The target is a DUF2251 domain-containing protein from Chryseobacterium.

Target sequence: MSETKYLFAENNGLYDEGDDEDLKYFRPLDYPTPESYVGFIITPDTIGESLYYMSISDYELNNLDLDYEGYTQMALEARVFNHWQRVLLYYMDGEGIGSVETETFKTEMPKIFPDWTWENFIAKFESLRLSNKDK

Starting minibinder sequence: MSKKEEERIKRFRELALEALNVLRGLQKIAFATGDFELLRKQFDEIEDAIQTKDNKILEKVLKKYEKYIKEMEKKLSQ

All structures and binding outcomes described here are computed rather than measured.

Q: Good or bad for binding: Q27N with F31M in the starting binder?

A: Good, by a large predicted margin. In the binder's first helix, Q27 only grazes the target loop from R79 to N82, whereas the shorter N27 hydrogen-bonds to the backbone of target R79 and V80. Binder F31 rests against target I112, which M31 hardly reaches. The new hydrogen bonds are a plausible source of the gain, though neither change is tested alone. This mutant becomes the baseline, the design on which further changes are made and judged.

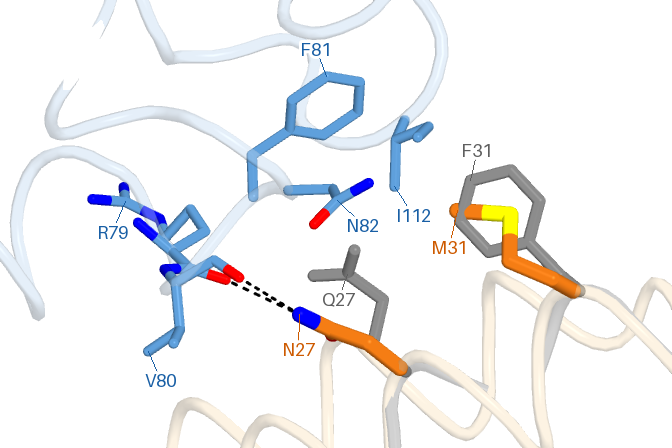
Q27N and F31M beside target R79, V80, F81, N82 and I112, with old side chains gray, new ones orange and target residues blue. The close-ups each come from a single predicted structure, whose polar contacts are dashed; the text counts only contacts that most of the models share.

Q: Is R24Q with M31S expected to increase the affinity of the binder for the target?

A: No; a large decrease is expected. Binder R24 forms a salt bridge with target D30 and lies against target V80, while binder M31 just brushes target I112. The mutant cannot be placed reliably on the target, so its contacts are unknown. Losing the positive charge opposite D30 may be part of the reason. The baseline stands.

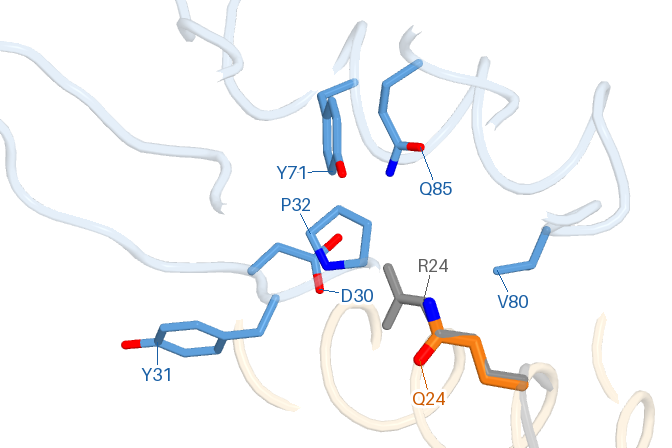
R24Q near target D30, P32 and V80.

Q: So if I introduce A16V and F43Y, does binding go down?

A: No, it is predicted to go up. In the binder's first helix, A16 has no lasting contact, but the larger V16 reaches target T72. In the second helix, Y43 keeps the contact F43 makes with target R79 and adds target F113. Both modest enlargements may fill spare room at the interface, and both enter the baseline.

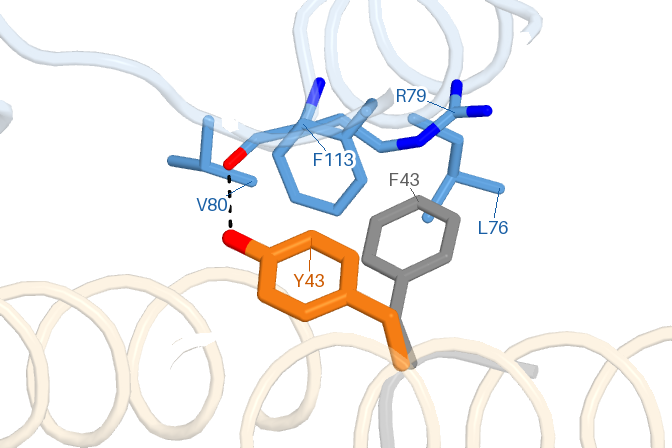
F43Y among target L76, R79, V80 and F113.

Q: Would L20F with R40A strengthen how the binder grips the target?

A: No, it weakens the predicted grip. Binder L20, in the first helix, touches target A75, and F20 spreads over Y71, T72, L76 and V80 as well. In the binder's second helix, R40 hydrogen-bonds to the backbone of target I112 and leans on F113; alanine loses the bond and most of that packing. The broader contact of F20 may fail to compensate, or may itself be crowding. Neither change is kept.

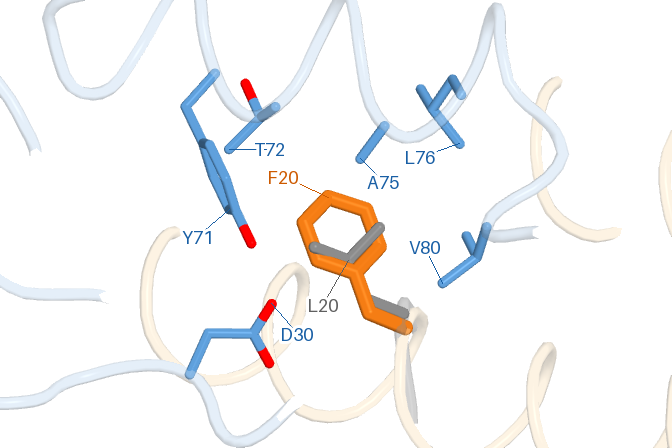
L20F facing target Y71, T72, A75, L76 and V80.

Q: Good or bad for binding: L20T with Y43N?

A: Neither good nor bad, by prediction. Binder T20 meets target A75 just as leucine does. Binder N43 keeps target F113 but lets go of R79, and elsewhere binder L17 picks up target D30. Smaller, uncharged polar side chains seem tolerable as a pair here, but the baseline does not change.

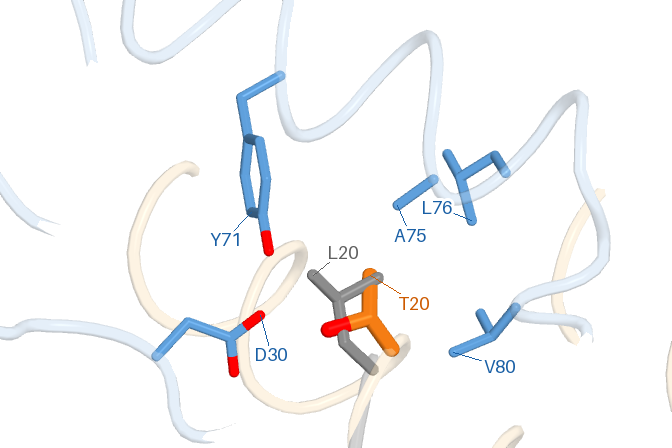
L20T near target Y71, A75, L76 and V80.

Q: Is L23I with L39F expected to increase the binder's affinity?

A: No; a steep decrease is expected. Binder position 23, in the first helix, still touches target V80, and F39, in the second, adds target I112 to leucine's contact with F113. Elsewhere, binder L20 gains target L76 and binder R24 bonds to the backbone of target P32, but binder N27 loses its hydrogen bond to target V80. The altered shapes may shift how the binder sits, although the contacts hardly explain so large a fall. The mutant is dropped.

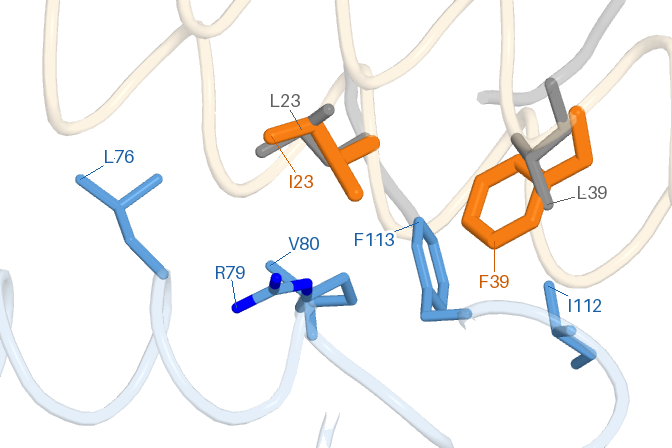
L39F and L23I with target R79, V80, I112 and F113.

Q: So if I introduce L20V and M31F, does binding go down?

A: No, computed binding goes up. Binder V20 retains target A75 and also meets V80. Binder M31 has no persistent contact in the baseline, and restoring phenylalanine brings back the packing against target I112. A compact branched side chain and a rigid ring may each suit these nonpolar surfaces, though their shares of the gain are unknown. Both join the baseline.

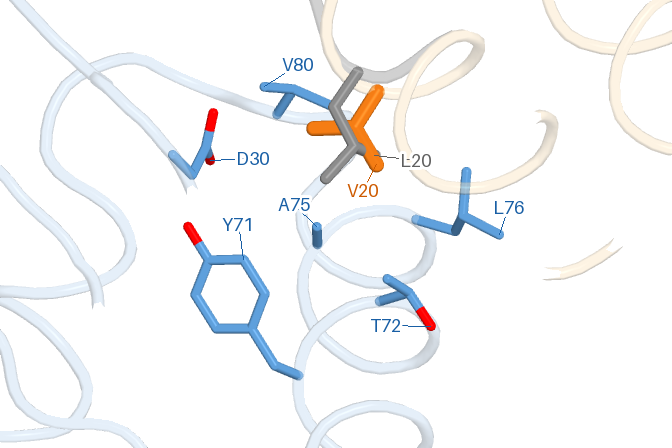
L20V among target T72, A75, L76 and V80.

Q: Would L39F with R40L strengthen the binder's hold?

A: No, the predicted hold is far weaker. In the baseline, binder L39 and R40 both lie against target F113, and R40 bonds to the backbone of target I112. No trustworthy bound arrangement emerges for the mutant. A leucine side chain cannot donate a hydrogen bond, and L39F has now appeared in two heavy losses, so either change could be responsible. The baseline remains.

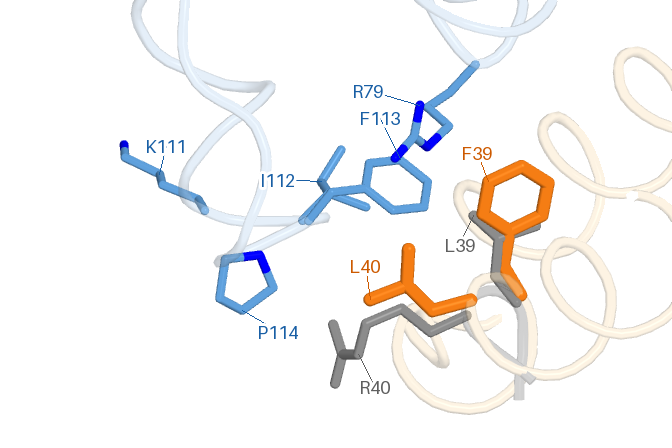
R40L and L39F, laid onto the earlier design's pose, beside target I112, F113 and P114.

Q: Good or bad for binding: R24L with F31E?

A: Very bad, the prediction says. Binder R24 pairs with target D30 and touches P32 and V80, while binder F31 covers target I112. Where the mutant would sit is uncertain. It puts a nonpolar side chain where a charge had a partner, and a charge where a ring met a nonpolar surface, and both are plausible mismatches. Neither is carried forward.

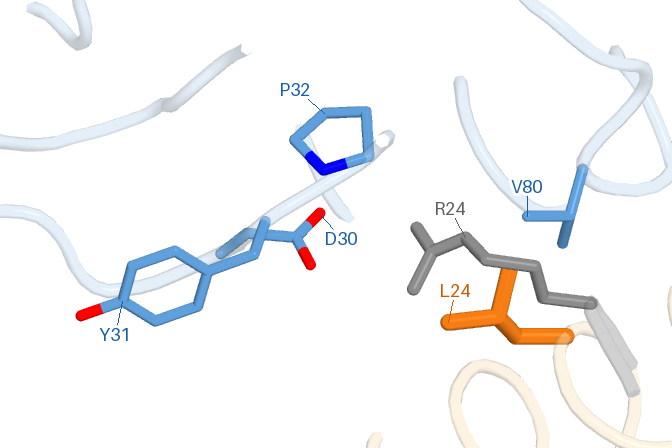
R24L beside target D30, Y31, P32 and V80.

Q: Is N21S with E47Q expected to increase affinity?

A: No; little or no change is expected. Binder N21, in the first helix, only skims target D30, and serine has no regular contact. In the second helix, binder E47 and Q47 alike just graze target L76. Both positions appear peripheral, and the baseline stays.

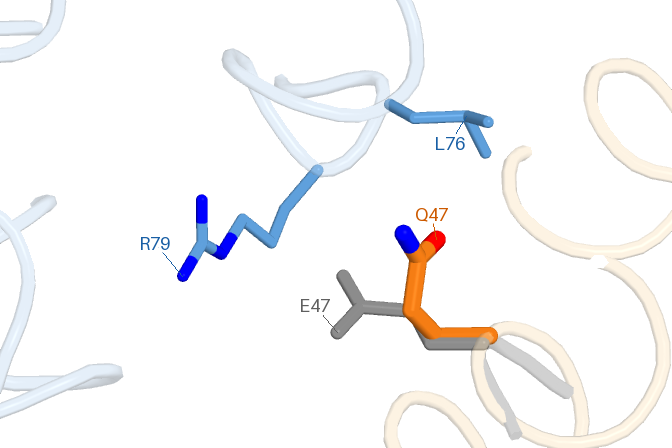
E47Q near target L76 and R79.

Q: So if I introduce R13F and Y43D, does binding go down?

A: Yes, predicted binding drops sharply. Binder R13, in the first helix, lies along target Y68 and E69, with a backbone hydrogen bond to the former and a salt bridge to the latter. Binder Y43 rests on target R79 and F113. The mutant yields no dependable complex to inspect, but phenylalanine cannot form the salt bridge, and a short, charged aspartate is probably a poor neighbor for F113. Both changes are discarded.

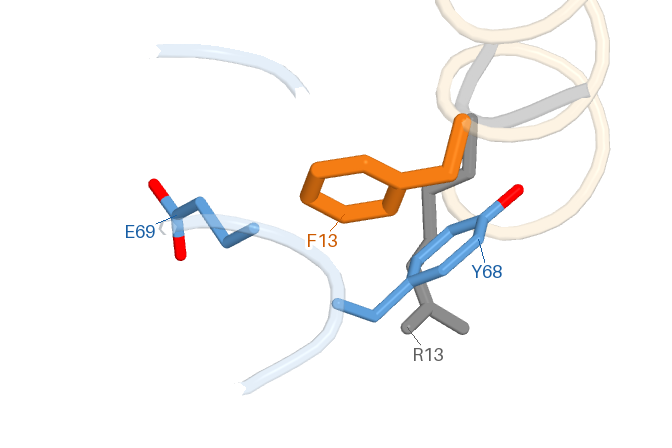
R13F beside target Y68 and E69.

Q: Would R24D with R40L strengthen how the binder grips the target?

A: No, it greatly weakens the modelled grip. The binder gives up the arginine that pairs with target D30 and the one that bonds to the backbone of target I112. The new contacts cannot be read with confidence, but an aspartate at binder position 24 would likely repel D30. The baseline keeps both arginines.

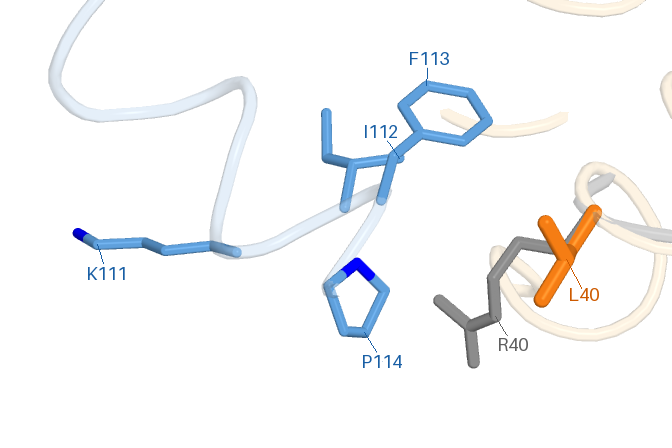
R40L, laid onto the earlier design's pose, with target K111, I112, F113 and P114.

Q: Good or bad for binding: R13L with L17W?

A: Bad, with a large predicted loss. Binder L13 scarcely reaches target Y68 and E69, and the hydrogen bond and salt bridge are gone. One helical turn along, binder L17 sits against target L29 and Y68, and tryptophan extends this to D30 and Y71. Binder V20 also gains target L76. The added packing apparently does not replace the polar links, and the large ring might even push position 13 away. The mutant is set aside.

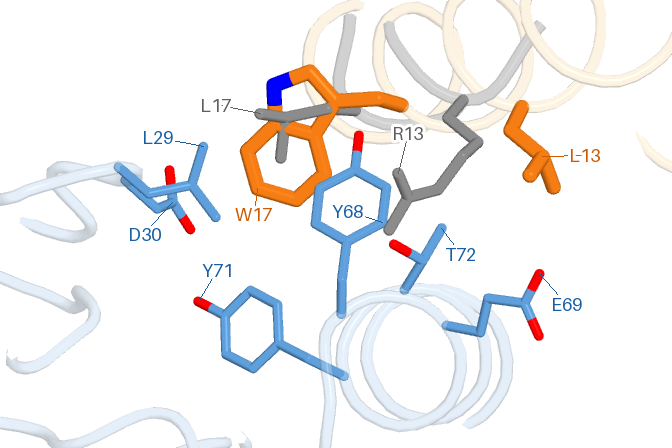
L17W and R13L among target L29, D30, Y68, E69 and Y71.

Q: Is R24H with E47K expected to increase the affinity for the target?

A: No; a decrease is expected. Histidine at binder position 24, shorter than arginine and mostly uncharged, loses the salt bridge to target D30 and keeps only a faint touch on P32 and V80. Binder K47 loses an already marginal contact with target L76. The missing salt bridge is the likelier cause, and the baseline is retained.

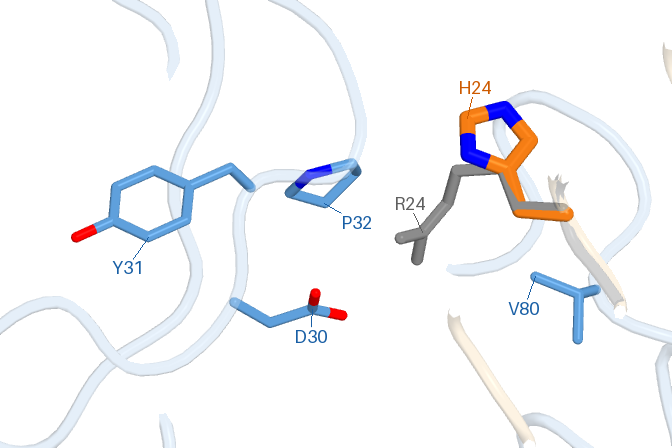
R24H facing target D30, Y31, P32 and V80.

Q: So if I introduce R13L and R24K, does binding go down?

A: Yes, it is predicted to drop. Binder K24 preserves the salt bridge to target D30 and the contact with V80, trading P32 for a hydrogen bond to the backbone of Y31. Binder L13 keeps the backbone bond to target Y68 and touches T4, Y68 and E69, while binder K10 gains target L7. The salt bridge to target E69 is gone, which may explain the loss, though lysine could also be an imperfect substitute. Neither change stays.

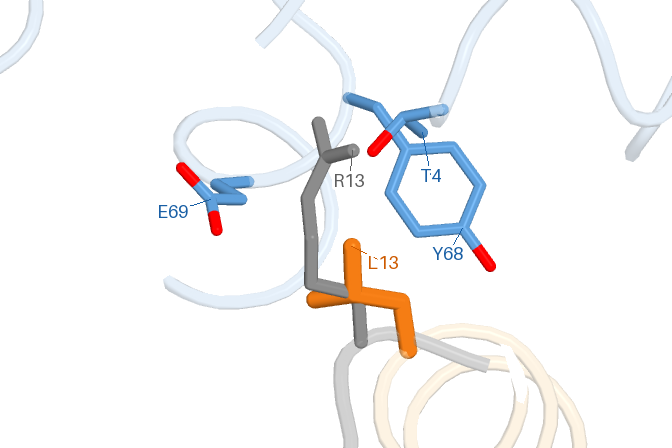
R13L with target T4, Y68 and E69.

Q: Would L17I with K63A tighten the binder's grip?

A: No, the computed grip is much weaker. Binder I17 still meets target Y68 but no longer L29. Binder position 63, in the third helix, has no stable target contact before or after. Farther off, binder F31 and R40 both lose their links to target I112. Isoleucine branches closer to the backbone than leucine and may unsettle the fit along the helix, although an indirect effect of K63A cannot be excluded. The baseline holds.

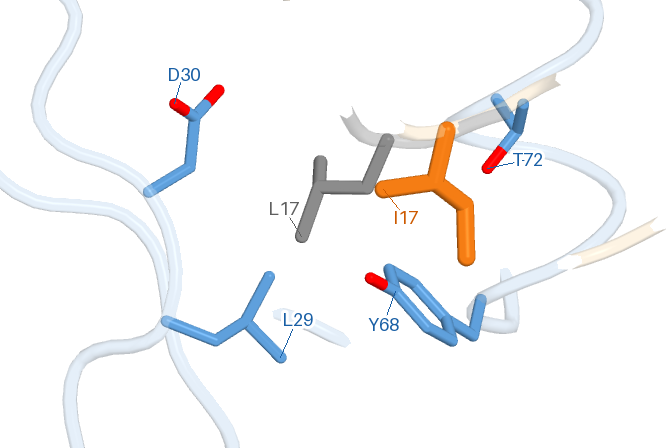
L17I near target L29, D30, Y68 and T72.

Q: Good or bad for binding: F36N with E47K?

A: Neither, as predicted binding is about the same. In the binder's second helix, N36 touches target I112 as F36 does, though binder F31 loses its contact there. Binder K47 again gives up a slight brush with target L76. Its apparent harmlessness here supports the idea that R24H drove the loss when those two were paired. The baseline is unchanged.

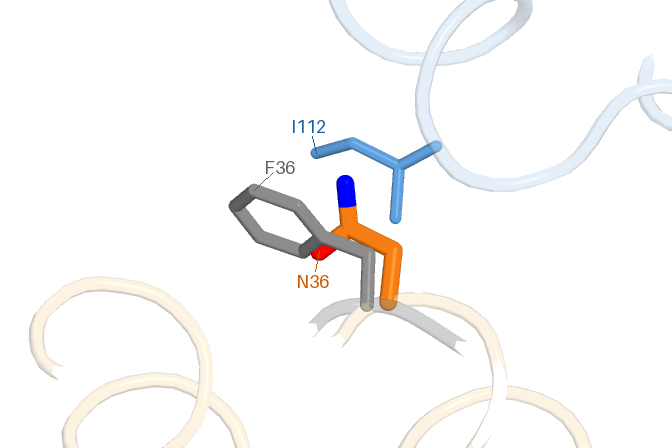
F36N beside target I112.

Q: Is E14D with Y43R expected to raise the binder's affinity?

A: No; a large fall is expected. Shortening binder E14, in the first helix, removes only a glancing contact with target Y68. Binder R43 stays against target R79 but loses F113 and brings two positive charges close together. Since asparagine is tolerated here in another mutant, repulsion and the loss of F113 are likelier explanations than the missing ring as such. The mutant is not kept.

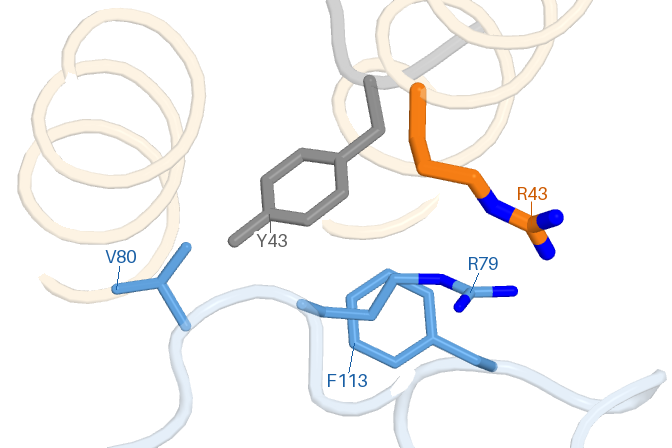
Y43R with target R79, V80 and F113.

Q: So if I introduce V20I and E59D, does binding go down?

A: No, it is predicted to hold steady. Binder I20 keeps target A75 and V80 and adds T72, while binder position 59, in the third helix, has no consistent contact either way. There seems to be room for isoleucine's extra carbon, but no clear benefit, so the baseline keeps V20 and E59.

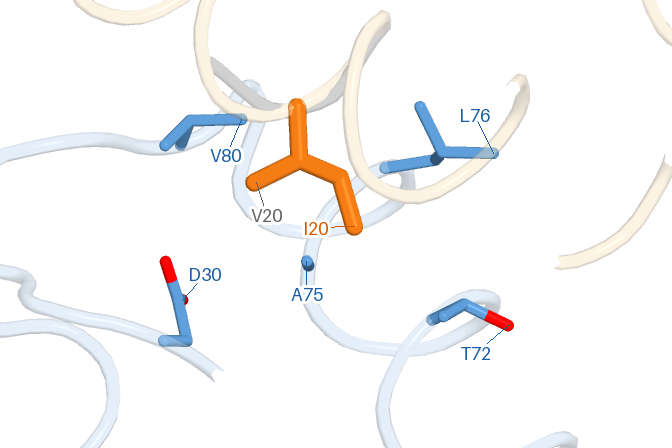
V20I among target T72, A75, L76 and V80.

The best design overall carries A16V, L20V, Q27N and F43Y, with F31 restored. It is predicted to bind far better than the starting binder, and its interface is modelled with confidence.

Final sequence: MSKKEEERIKRFRELVLEAVNVLRGLNKIAFATGDFELLRKQYDEIEDAIQTKDNKILEKVLKKYEKYIKEMEKKLSQ

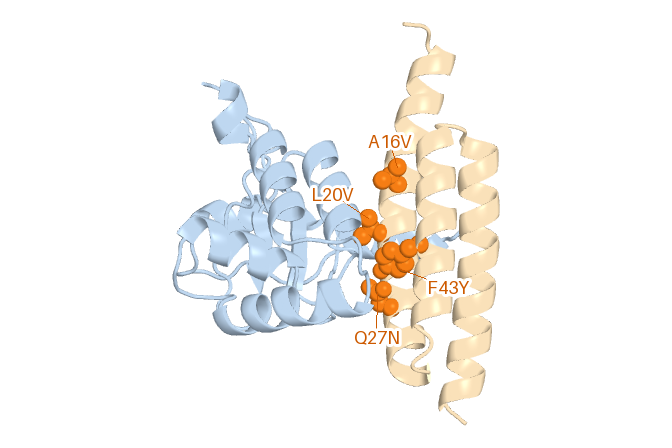
The final complex, with the target pale blue, the binder pale orange and side chains that differ from the start as orange spheres.

The predictions favor a binder whose nonpolar contacts are flanked by well-placed polar links, though paired changes make each position's role an inference. The favored links are binder R13 to target Y68 and E69, binder R24 to target D30, binder N27 to the target backbone at R79 and V80, and binder R40 to the backbone of target I112. Every mutant that replaces one of these arginines is predicted to bind less well.

For packing, the predictions favor binder V16 against target T72, binder L17 against target L29 and Y68, and valine or isoleucine at binder position 20 against target A75 and V80. They also favor keeping binder L23 on target V80, binder F31 on target I112 and binder L39 on target F113, with an uncharged residue such as tyrosine at binder position 43, beside target R79 and F113. Binder positions 21, 36, 47 and 59 tolerate the changes tried. The changes to avoid in the binder, each part of a predicted loss, are a charge at 43, serine or glutamate at 31, isoleucine at 17 or 23, and bulky rings at 17, 20 or 39, even when those rings touch more of the target.